# Nanobody mutations against a Streptomyces tetratricopeptide repeat protein

The target is a tetratricopeptide repeat protein from an unclassified Streptomyces, possibly a single domain of it.

Target sequence: MGAGTHEEALALDERTLEALRRVLGVEHPDTLRTATGLAADLADVGRVEEAVDLGEETLGVQRRVLGVEHPNTLATAHNLAVRLAAVGRVEEARTRCAPCATTV

Starting nanobody, numbered sequentially: QVQLQESGGGLVQAGGSLRLSCAASGNIFSISVMGWYRQAPGKERELVAGILSSGISVYADSVKGRFTISRDNAKNTVYLQMNSLKPEDTAVYYCAVLGGGDTLFRGRKIYWGQGTQVTVSS

The predicted pose of the binder on its target:
């Protein structure tokens, strides 16, 4: 057993998400929350492109089901933008962050 | 930080039952998943059961129908009822909590308990 806590968090979130998609469906709030957590785990272990892919999928569902202004949707968009910027995809990052930057 | 206090392990004959409990305390901002892992000597740590704050649970195939996980959200406590125990269930059982993190999901960590020995004799 040599994996750090981030690797272990990744493993737990992967198994949990798999089960939740079957039991609750892709659009259920617990499924979406777990997917958001898995994207964070992926980023924490350096698998940033995978985190981006999962984040885009999750954001699409959240916008449809929860709405563009929902706090969880905005958080996913923010995290996705940060990860896109980290890999040099700056214009995509700005596109994803525009809704979360319209406060006040 | 999160602290985990496990209890309920011990020695039991095959076919018997044990109930494990694990209470989480400390800086518990958000606990999304609580669960149990086990590790037998010379083997990798494996997921036994997990439960969300909603009460939805997942199980390893090897324990389905014999083990039941439950959760008391008010006490941040998870329980594992282990029935029809087999010698193959012998292991150190670890409580695990996936928690922490803010609304931007920063700082998420899995926290481990100290482990409690479960020994099932034939």
């Amino acid at each position: 057993m040599g994996a750090g806590t981030h690797e272990e968090a990744l493993a737990l979130d992967e198994r949990t998400l798999e089960a939740l998609r079957r039991v609750l469906g892709v659009e259920h709030p617990d499924t979406l929350r777990t997917a958001t957590g898995l994207a964070a785990d992926l980023a924490d272990v350096g698998r940033v492109e995978e985190a981006v892919d999962l984040g885009e999928e999750t954001l699409g569902v959240q916008r449809r089901v929860l709405g563009v202004e929902h706090p969880n949707t905005l958080a996913t968009a923010h995290n996705l933008a940060v990860r896109l910027a980290a890999v040099g995809r700056v214009e995509e990052a700005r596109t994803r962050c525009a809704p979360c930057a319209t406060t006040v | 930080q999160v602290q985990l206090q496990e209890s309920g392990g011990g020695l039991v004959q095959a076919g018997g039952s044990l109930r494990l409990s694990c209470a989480a305390s400390g800086n518990i901002f958000s606990i999304s998943v609580m669960g149990w892992y086990r590790q037998a000597p010379g083997k990798e740590r494996e997921l036994v059961a997990g439960i969300l704050s909603s009460g939805i649970s997942v199980y390893a195939d090897s324990v389905k129908g014999r083990f039941t996980i439950s959760r008391d959200n008010a006490k941040n406590t998870v329980y594992l009822q282990m029935n029809s125990l087999k010698p193959e269930d012998t292991a150190v059982y670890y409580c695990a909590v996936l928690g922490g993190g803010d609304t931007l999901f920063r700082g998420r960590k899995i926290y481990w308990g100290q482990g409690t020995q479960v020994t099932v004799s034939s």

All structures and outcomes here are computed predictions, and none has been checked by experiment.

## CDR3 contacts

Problem: Binder Leu98 rests against target Ala9 and Leu12, while binder Leu104 touches target Ala75 and His78 and hydrogen-bonds through its backbone to Asn79. What do p.Leu98Arg and p.Leu104Trp do together?

Solution: The pair is predicted to impair binding, so the starting nanobody remains the working design. The variant cannot be placed reliably on the target. A charge on a nonpolar patch or an oversized ring could be responsible.

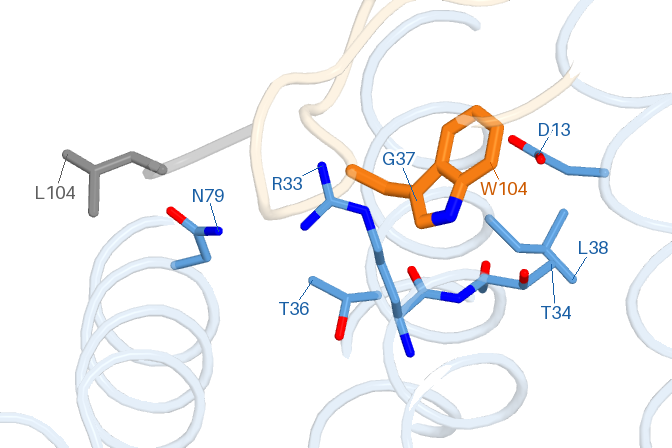
Mutation p.Leu104Trp overlaid on the earlier pose near target Arg33, Thr36 and Asn79, with the old side chain gray, the new one orange and target residues blue. Only one of the repeated predictions is pictured each time, with dashes for its possible hydrogen bonds; the text goes by what most predictions agree on, which may be fewer bonds.

Problem: Binder Ile110 lies against target Thr5, Glu8 and Ala9. How does p.Ile110Pro fare?

Solution: Predicted binding is weaker, and no dependable pose emerges. Proline restricts the backbone and removes its amide hydrogen, which may distort this end of CDR3.

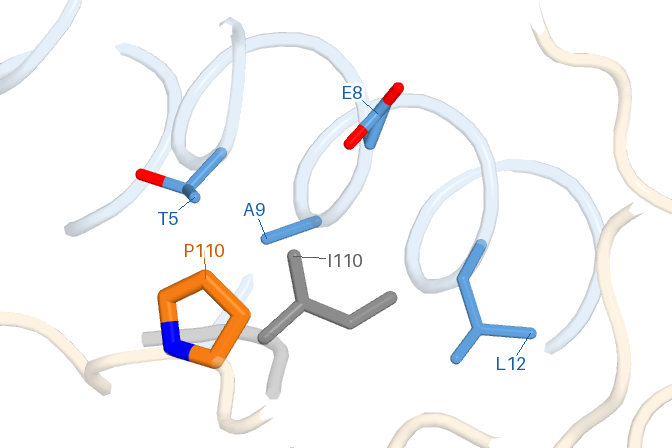
Mutation p.Ile110Pro beside target Thr5, Glu8, Ala9 and Leu12.

Problem: What happens when p.Ile110Phe puts an aromatic ring at the same contact with target Thr5, Glu8 and Ala9?

Solution: This mutation is predicted to be deleterious, with an uncertain binding mode. Phenylalanine is also hydrophobic, so the difficulty is probably its size or shape.

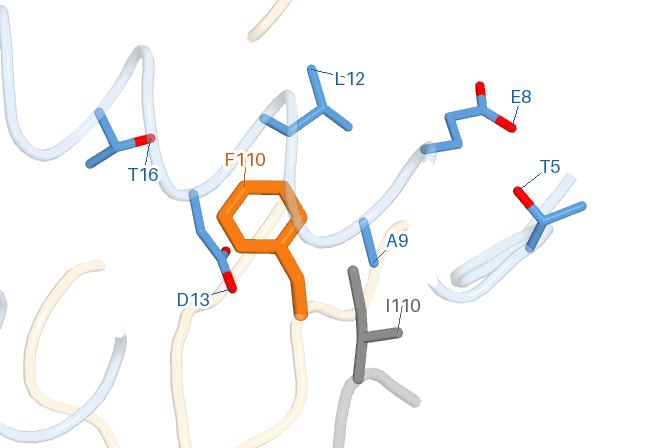
Mutation p.Ile110Phe near target Glu8, Ala9, Leu12 and Asp13.

Problem: Binder Leu98 contacts target Ala9 and Leu12, whereas binder Thr103 only grazes target Ala75. What follows from p.Leu98His with p.Thr103Leu?

Solution: Predicted binding weakens, and the complex is poorly defined. A polar ring may suit the Ala9 and Leu12 patch badly, although the second mutation could contribute.

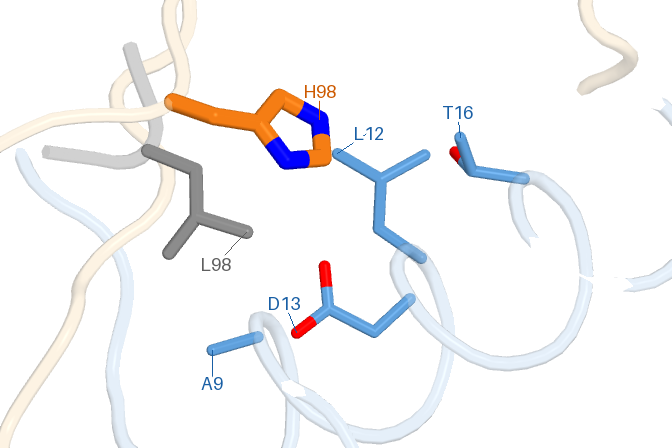
Mutation p.Leu98His near target Ala9, Leu12 and Asp13.

## CDR2 alongside CDR3

Problem: Binder Ile56 meets target Leu20 and Leu24, and binder Ile110 meets target Thr5, Glu8 and Ala9. What is the effect of p.Ile56Leu plus p.Ile110Leu?

Solution: The combination is predicted to impair binding and yields no trustworthy pose. Leucine matches isoleucine in size but branches farther from the backbone, so shape may matter at one or both sites.

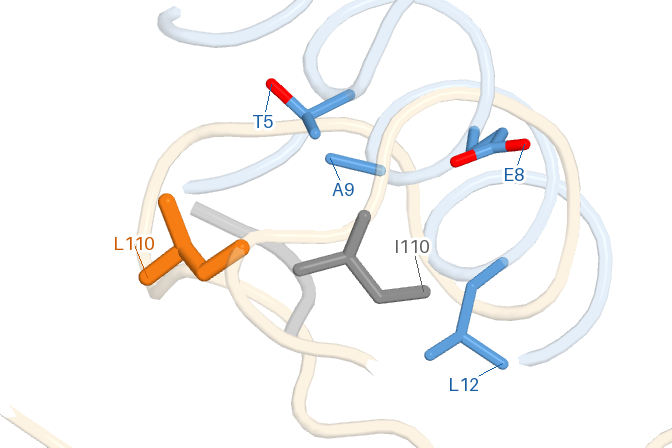
Mutation p.Ile110Leu overlaid on the earlier pose beside target Thr5, Glu8 and Ala9.

Problem: Binder Val58 touches target Ala19. Binder Arg108 forms salt bridges with target Asp13 and Asp41 and leans on Gly37. How do p.Val58Ser and p.Arg108Phe perform?

Solution: Together they are predicted to be deleterious, leaving the nanobody's position unresolved. Phenylalanine cannot pair with the aspartates and serine offers less nonpolar surface, so either could be costly.

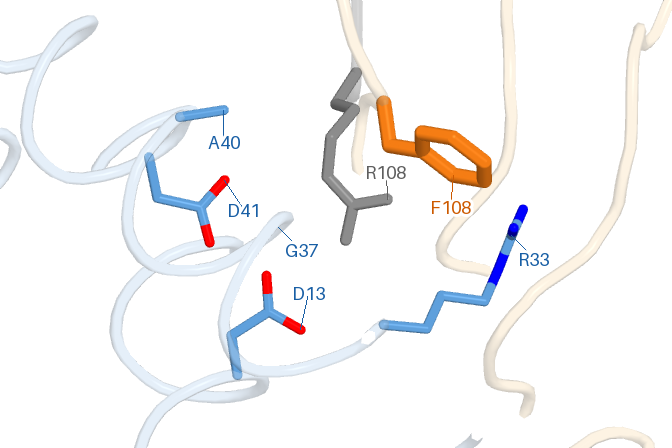
Mutation p.Arg108Phe overlaid on the earlier pose near target Asp13, Gly37 and Asp41.

## The CDR1 edge

Problem: Binder Ser30 and Ser32 each just brush target Arg33. What do p.Ser30Gly and p.Ser32Trp bring?

Solution: The pair is predicted to improve binding, and this variant becomes the working design. Trp32 lies against target Asp30 and Arg33, while Gly30 makes no lasting contact. The broad indole ring plausibly covers surface that serine cannot reach, but neither mutation is tried alone, so the gain belongs to both.

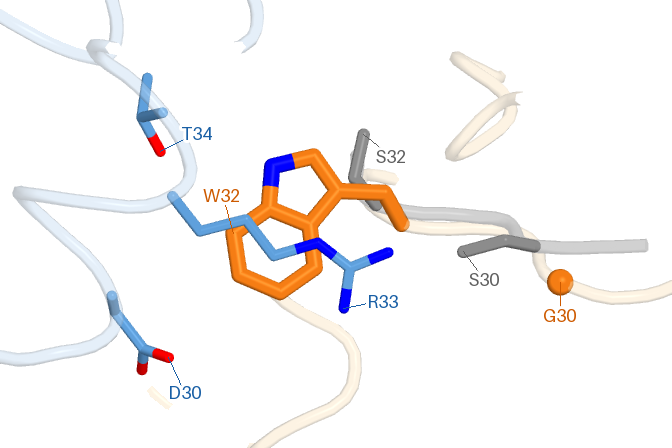
Mutations p.Ser32Trp and p.Ser30Gly near target Asp30, Arg33 and Thr34.

## Along the CDR3 loop

Problem: In the working design, binder Ile110 shares a backbone hydrogen bond with target Gly4 and nestles against Gly4, Glu8, Ala9 and Leu12. What does p.Ile110Leu do alone?

Solution: Predicted binding is much weaker, with no reliable pose. Since proline and phenylalanine also fare poorly here, the site seems to favor isoleucine's particular shape, branched next to the backbone.

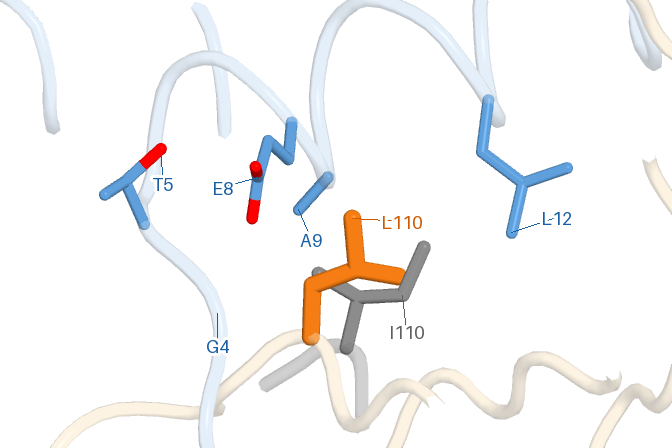
Mutation p.Ile110Leu overlaid on the earlier pose near target Gly4, Glu8, Ala9 and Leu12.

Problem: Binder Arg106 has no persistent contact with the target. How does p.Arg106Ser affect the design?

Solution: It is predicted to impair binding. Ser106 only skims target Ala40 and Asp44, and the contacts do not explain the loss. Arginine might help through longer-range attraction to this acidic target.

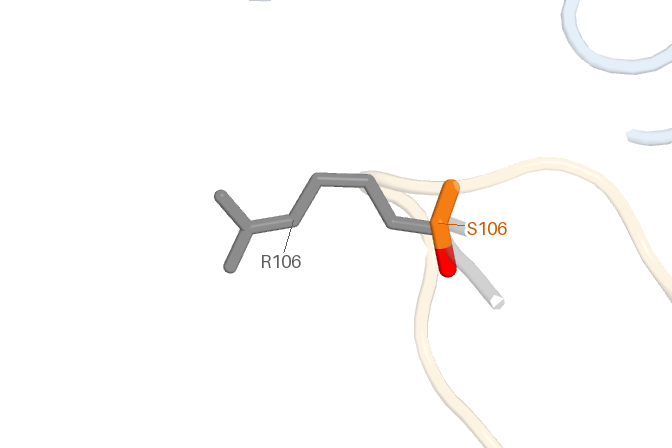
Mutation p.Arg106Ser, with no target residue close enough to be drawn.

Problem: Binder Leu98 now touches target Leu12, and binder Phe105 rests on target Arg33 and Thr36. What comes of p.Leu98His with p.Phe105Gln?

Solution: Predicted binding is weaker, and the docking is uncertain. Both mutations make hydrophobic residues more polar. Histidine at 98 has now appeared in two unfavorable pairs, which casts suspicion on it without isolating its effect.

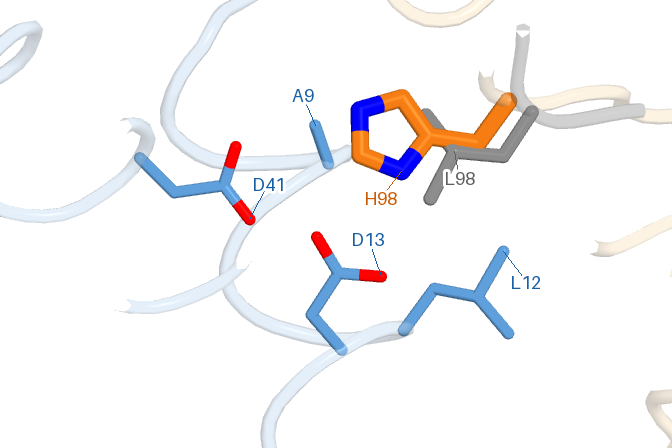
Mutation p.Leu98His near target Ala9, Leu12, Asp13 and Asp41.

Problem: Binder Arg108 pairs with target Asp13 and Asp41, and both touches Gly37 and hydrogen-bonds to its backbone. What is the result of p.Arg108Leu?

Solution: This mutation is predicted to be strongly deleterious, and no convincing complex forms in the model. Leucine provides neither charge nor side-chain hydrogen bonds, which probably leaves the aspartates without a partner.

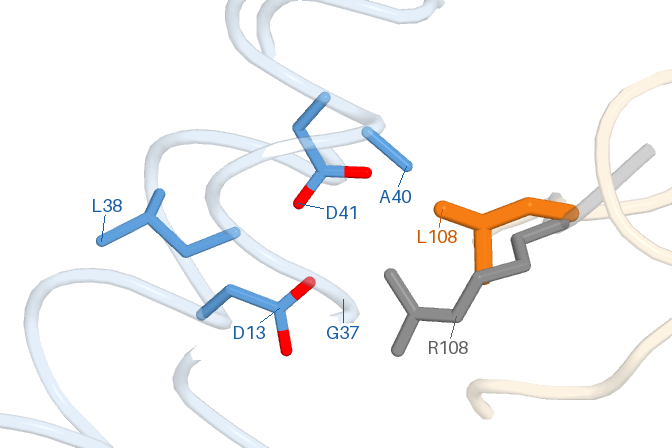
Mutation p.Arg108Leu overlaid on the earlier pose near target Asp13, Gly37 and Asp41.

Problem: Binder Arg108 engages target Asp13, Gly37 and Asp41, while binder Ile110 sits against target Gly4, Glu8, Ala9 and Leu12. How do p.Arg108Ile and p.Ile110Phe fare together?

Solution: They are predicted to impair binding severely, and the pose is undetermined. Lost charge pairing and a poorly fitting ring are both plausible causes, consistent with the single mutations at these positions.

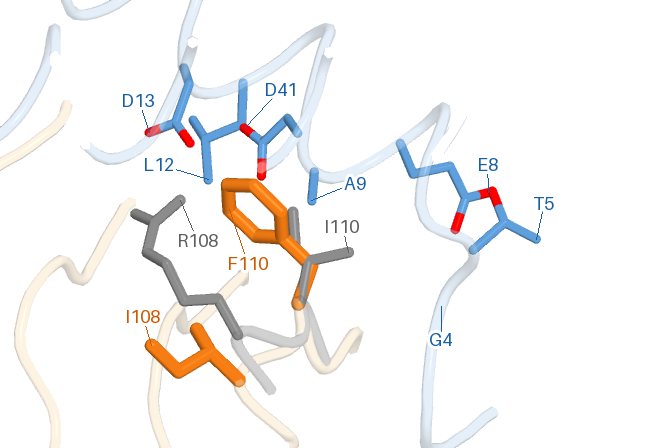
Mutations p.Ile110Phe and p.Arg108Ile overlaid on the earlier pose near target Glu8, Ala9, Asp13 and Asp41.

Problem: Binder Phe105 lies against target Arg33 and Thr36. What happens when p.Phe105Gly removes its side chain?

Solution: Predicted binding is much stronger, making this the new working design. The Gly105 backbone hydrogen-bonds to target Arg83. Elsewhere, binder Leu47 gains contact with target Arg15, and binder Arg108 comes close to the similarly charged target Arg33. Losing the ring and gaining flexibility probably lets CDR3 settle into a better position, outweighing any repulsion.

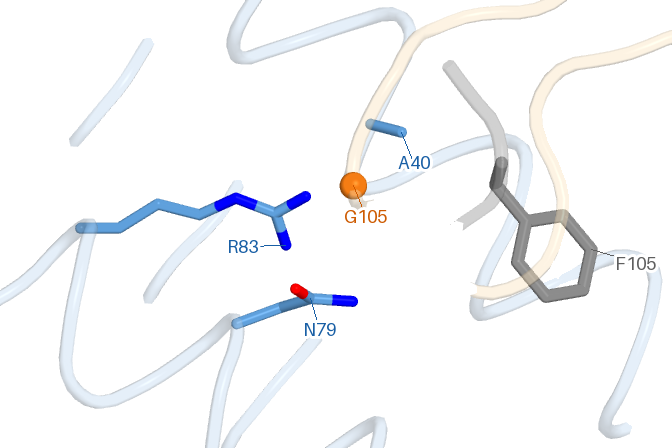
Mutation p.Phe105Gly near target Ala40, Asn79 and Arg83, with the old binder overlaid on the new pose.

## Across the binding loops

Problem: Binder Ser54 hydrogen-bonds to target Asp30, and binder Leu98 covers target Ala9 and Leu12. What do p.Ser54Thr and p.Leu98Thr do?

Solution: The pair is predicted to be highly deleterious. Thr54 keeps the hydrogen bond and also presses on Asp30, but Thr98 reaches only Leu12. Binder Ile56 loses target Asp30, and binder Ile110 loses target Leu12. Thinner hydrophobic packing around 98 is a likely cause, though the added methyl at 54 may also displace its neighbors.

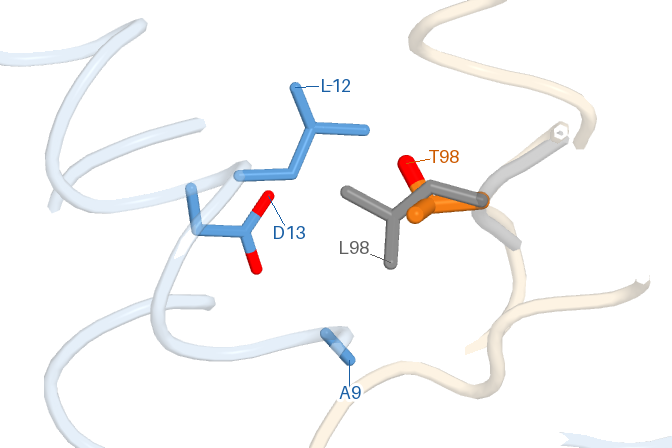
Mutation p.Leu98Thr beside target Ala9, Leu12 and Asp13.

Problem: Binder Trp32 lies on target Asp30 and Arg33 and now hydrogen-bonds to Thr34. The backbone of binder Gly105 bonds to target Arg83. What follows from p.Trp32Ser with p.Gly105Pro?

Solution: Predicted binding weakens sharply. Ser32 holds no steady contact, whereas Pro105 keeps the Arg83 bond and touches target Asn79. Binder Arg108 shifts onto target Gly37 and away from Arg33, losing a hydrogen bond to that residue's backbone. The missing tryptophan contacts offer a ready explanation, but a stiffer CDR3 could share the blame.

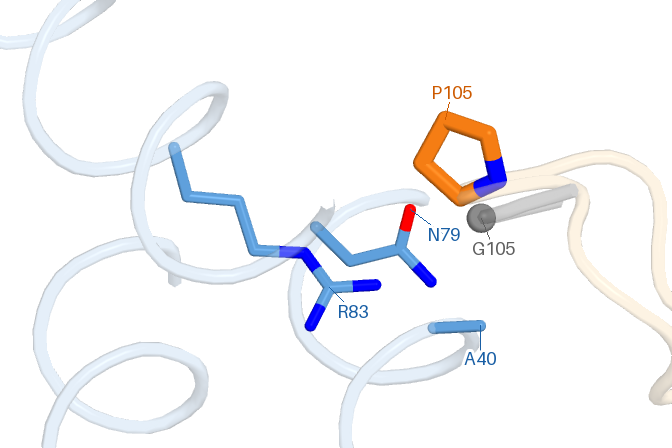
Mutation p.Gly105Pro near target Ala40, Asn79 and Arg83.

Problem: Binder Asp102 makes no stable target contact, and binder Arg106 now grazes target Ala40 and Asp44. How do p.Asp102Pro and p.Arg106Gly perform?

Solution: They are predicted to impair binding greatly. Contacts at the mutated positions hardly change, yet others rearrange. Binder Tyr37 gains a hydrogen bond to the target Glu8 backbone, and binder Leu52 and Ile56 pick up target Thr16 and Leu20, respectively. Binder Trp32 loses its bond to target Thr34, binder Ile110 leaves target Leu12, and binder Arg108 moves away from target Arg33. Altered loop geometry may be shifting the whole nanobody.

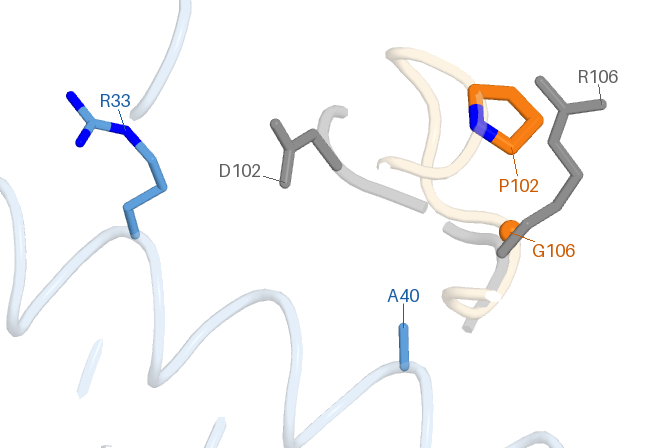
Mutations p.Arg106Gly and p.Asp102Pro with target Arg33 and Ala40.

Problem: Binder Leu52 fits against target Leu20 and Asp30, and the backbone of binder Gly107 hydrogen-bonds to target Asp44. What is the effect of p.Leu52Phe plus p.Gly107Lys?

Solution: Predicted binding is far weaker, with no credible pose, and the working design stays unchanged. Both mutations add bulk, so crowding at 52 or strain in the loop at 107 could be responsible.

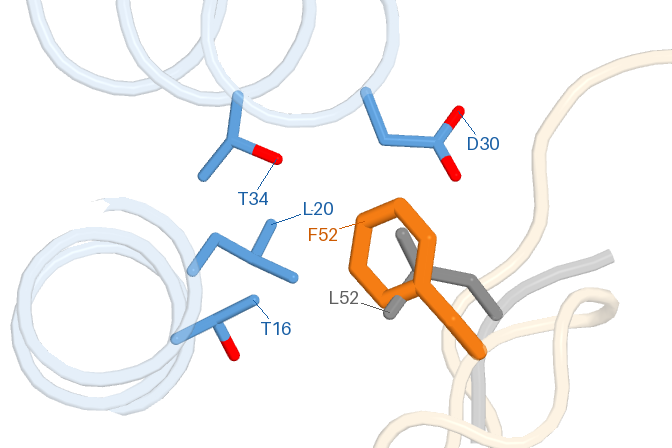
Mutation p.Leu52Phe near target Thr16, Leu20, Asp30 and Thr34.

## The whole interface

The best design carries p.Ser30Gly, p.Ser32Trp and p.Phe105Gly. Its predicted binding is much stronger than that of the starting nanobody, although the modelled interface is only moderately certain.

Final sequence: QVQLQESGGGLVQAGGSLRLSCAASGNIFGIWVMGWYRQAPGKERELVAGILSSGISVYADSVKGRFTISRDNAKNTVYLQMNSLKPEDTAVYYCAVLGGGDTLGRGRKIYWGQGTQVTVSS

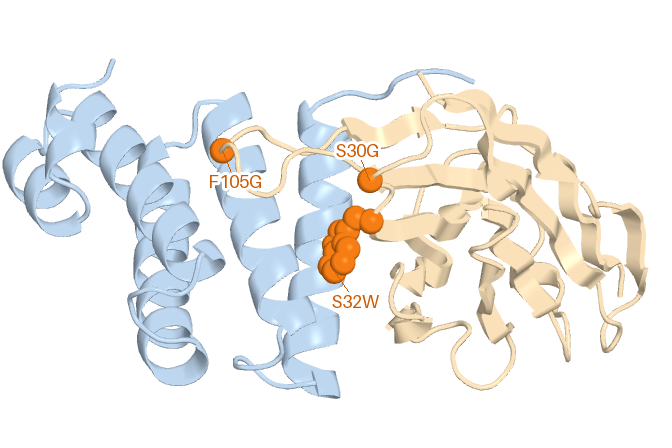
The final complex, with the target pale blue, the binder pale orange and side chains that differ from the start as orange spheres.

The predictions favor a binder that covers target Ala9 and Leu12 with well-fitted aliphatic side chains, isoleucine at 110 and probably leucine at 98. They also favor arginine at 108, which forms a salt bridge with target Asp13 and, in the final model, a backbone hydrogen bond to Asp41.

Around target Asp30, the favored arrangement has binder Trp32, introduced alongside Gly30, together with a small hydrogen-bonding Ser54. Hydrophobic binder Leu52, Ile56 and Val58 cover target Leu20, Leu24 and Ala19, while framework Tyr37, Leu47 and Trp112 add contacts along Glu8 to Arg15. Glycines at binder 105 and 107 appear to suit the backbone bonds to target Arg83 and Asp44.

The predictions argue against reshaping Ile110, replacing Arg108 with a hydrophobic residue, keeping phenylalanine at 105, or removing Arg106 just because it makes little contact. Polar residues at 98, prolines at 102 or 105, and extra bulk at 52 or 107 also look unfavorable, though that evidence comes only from paired mutations.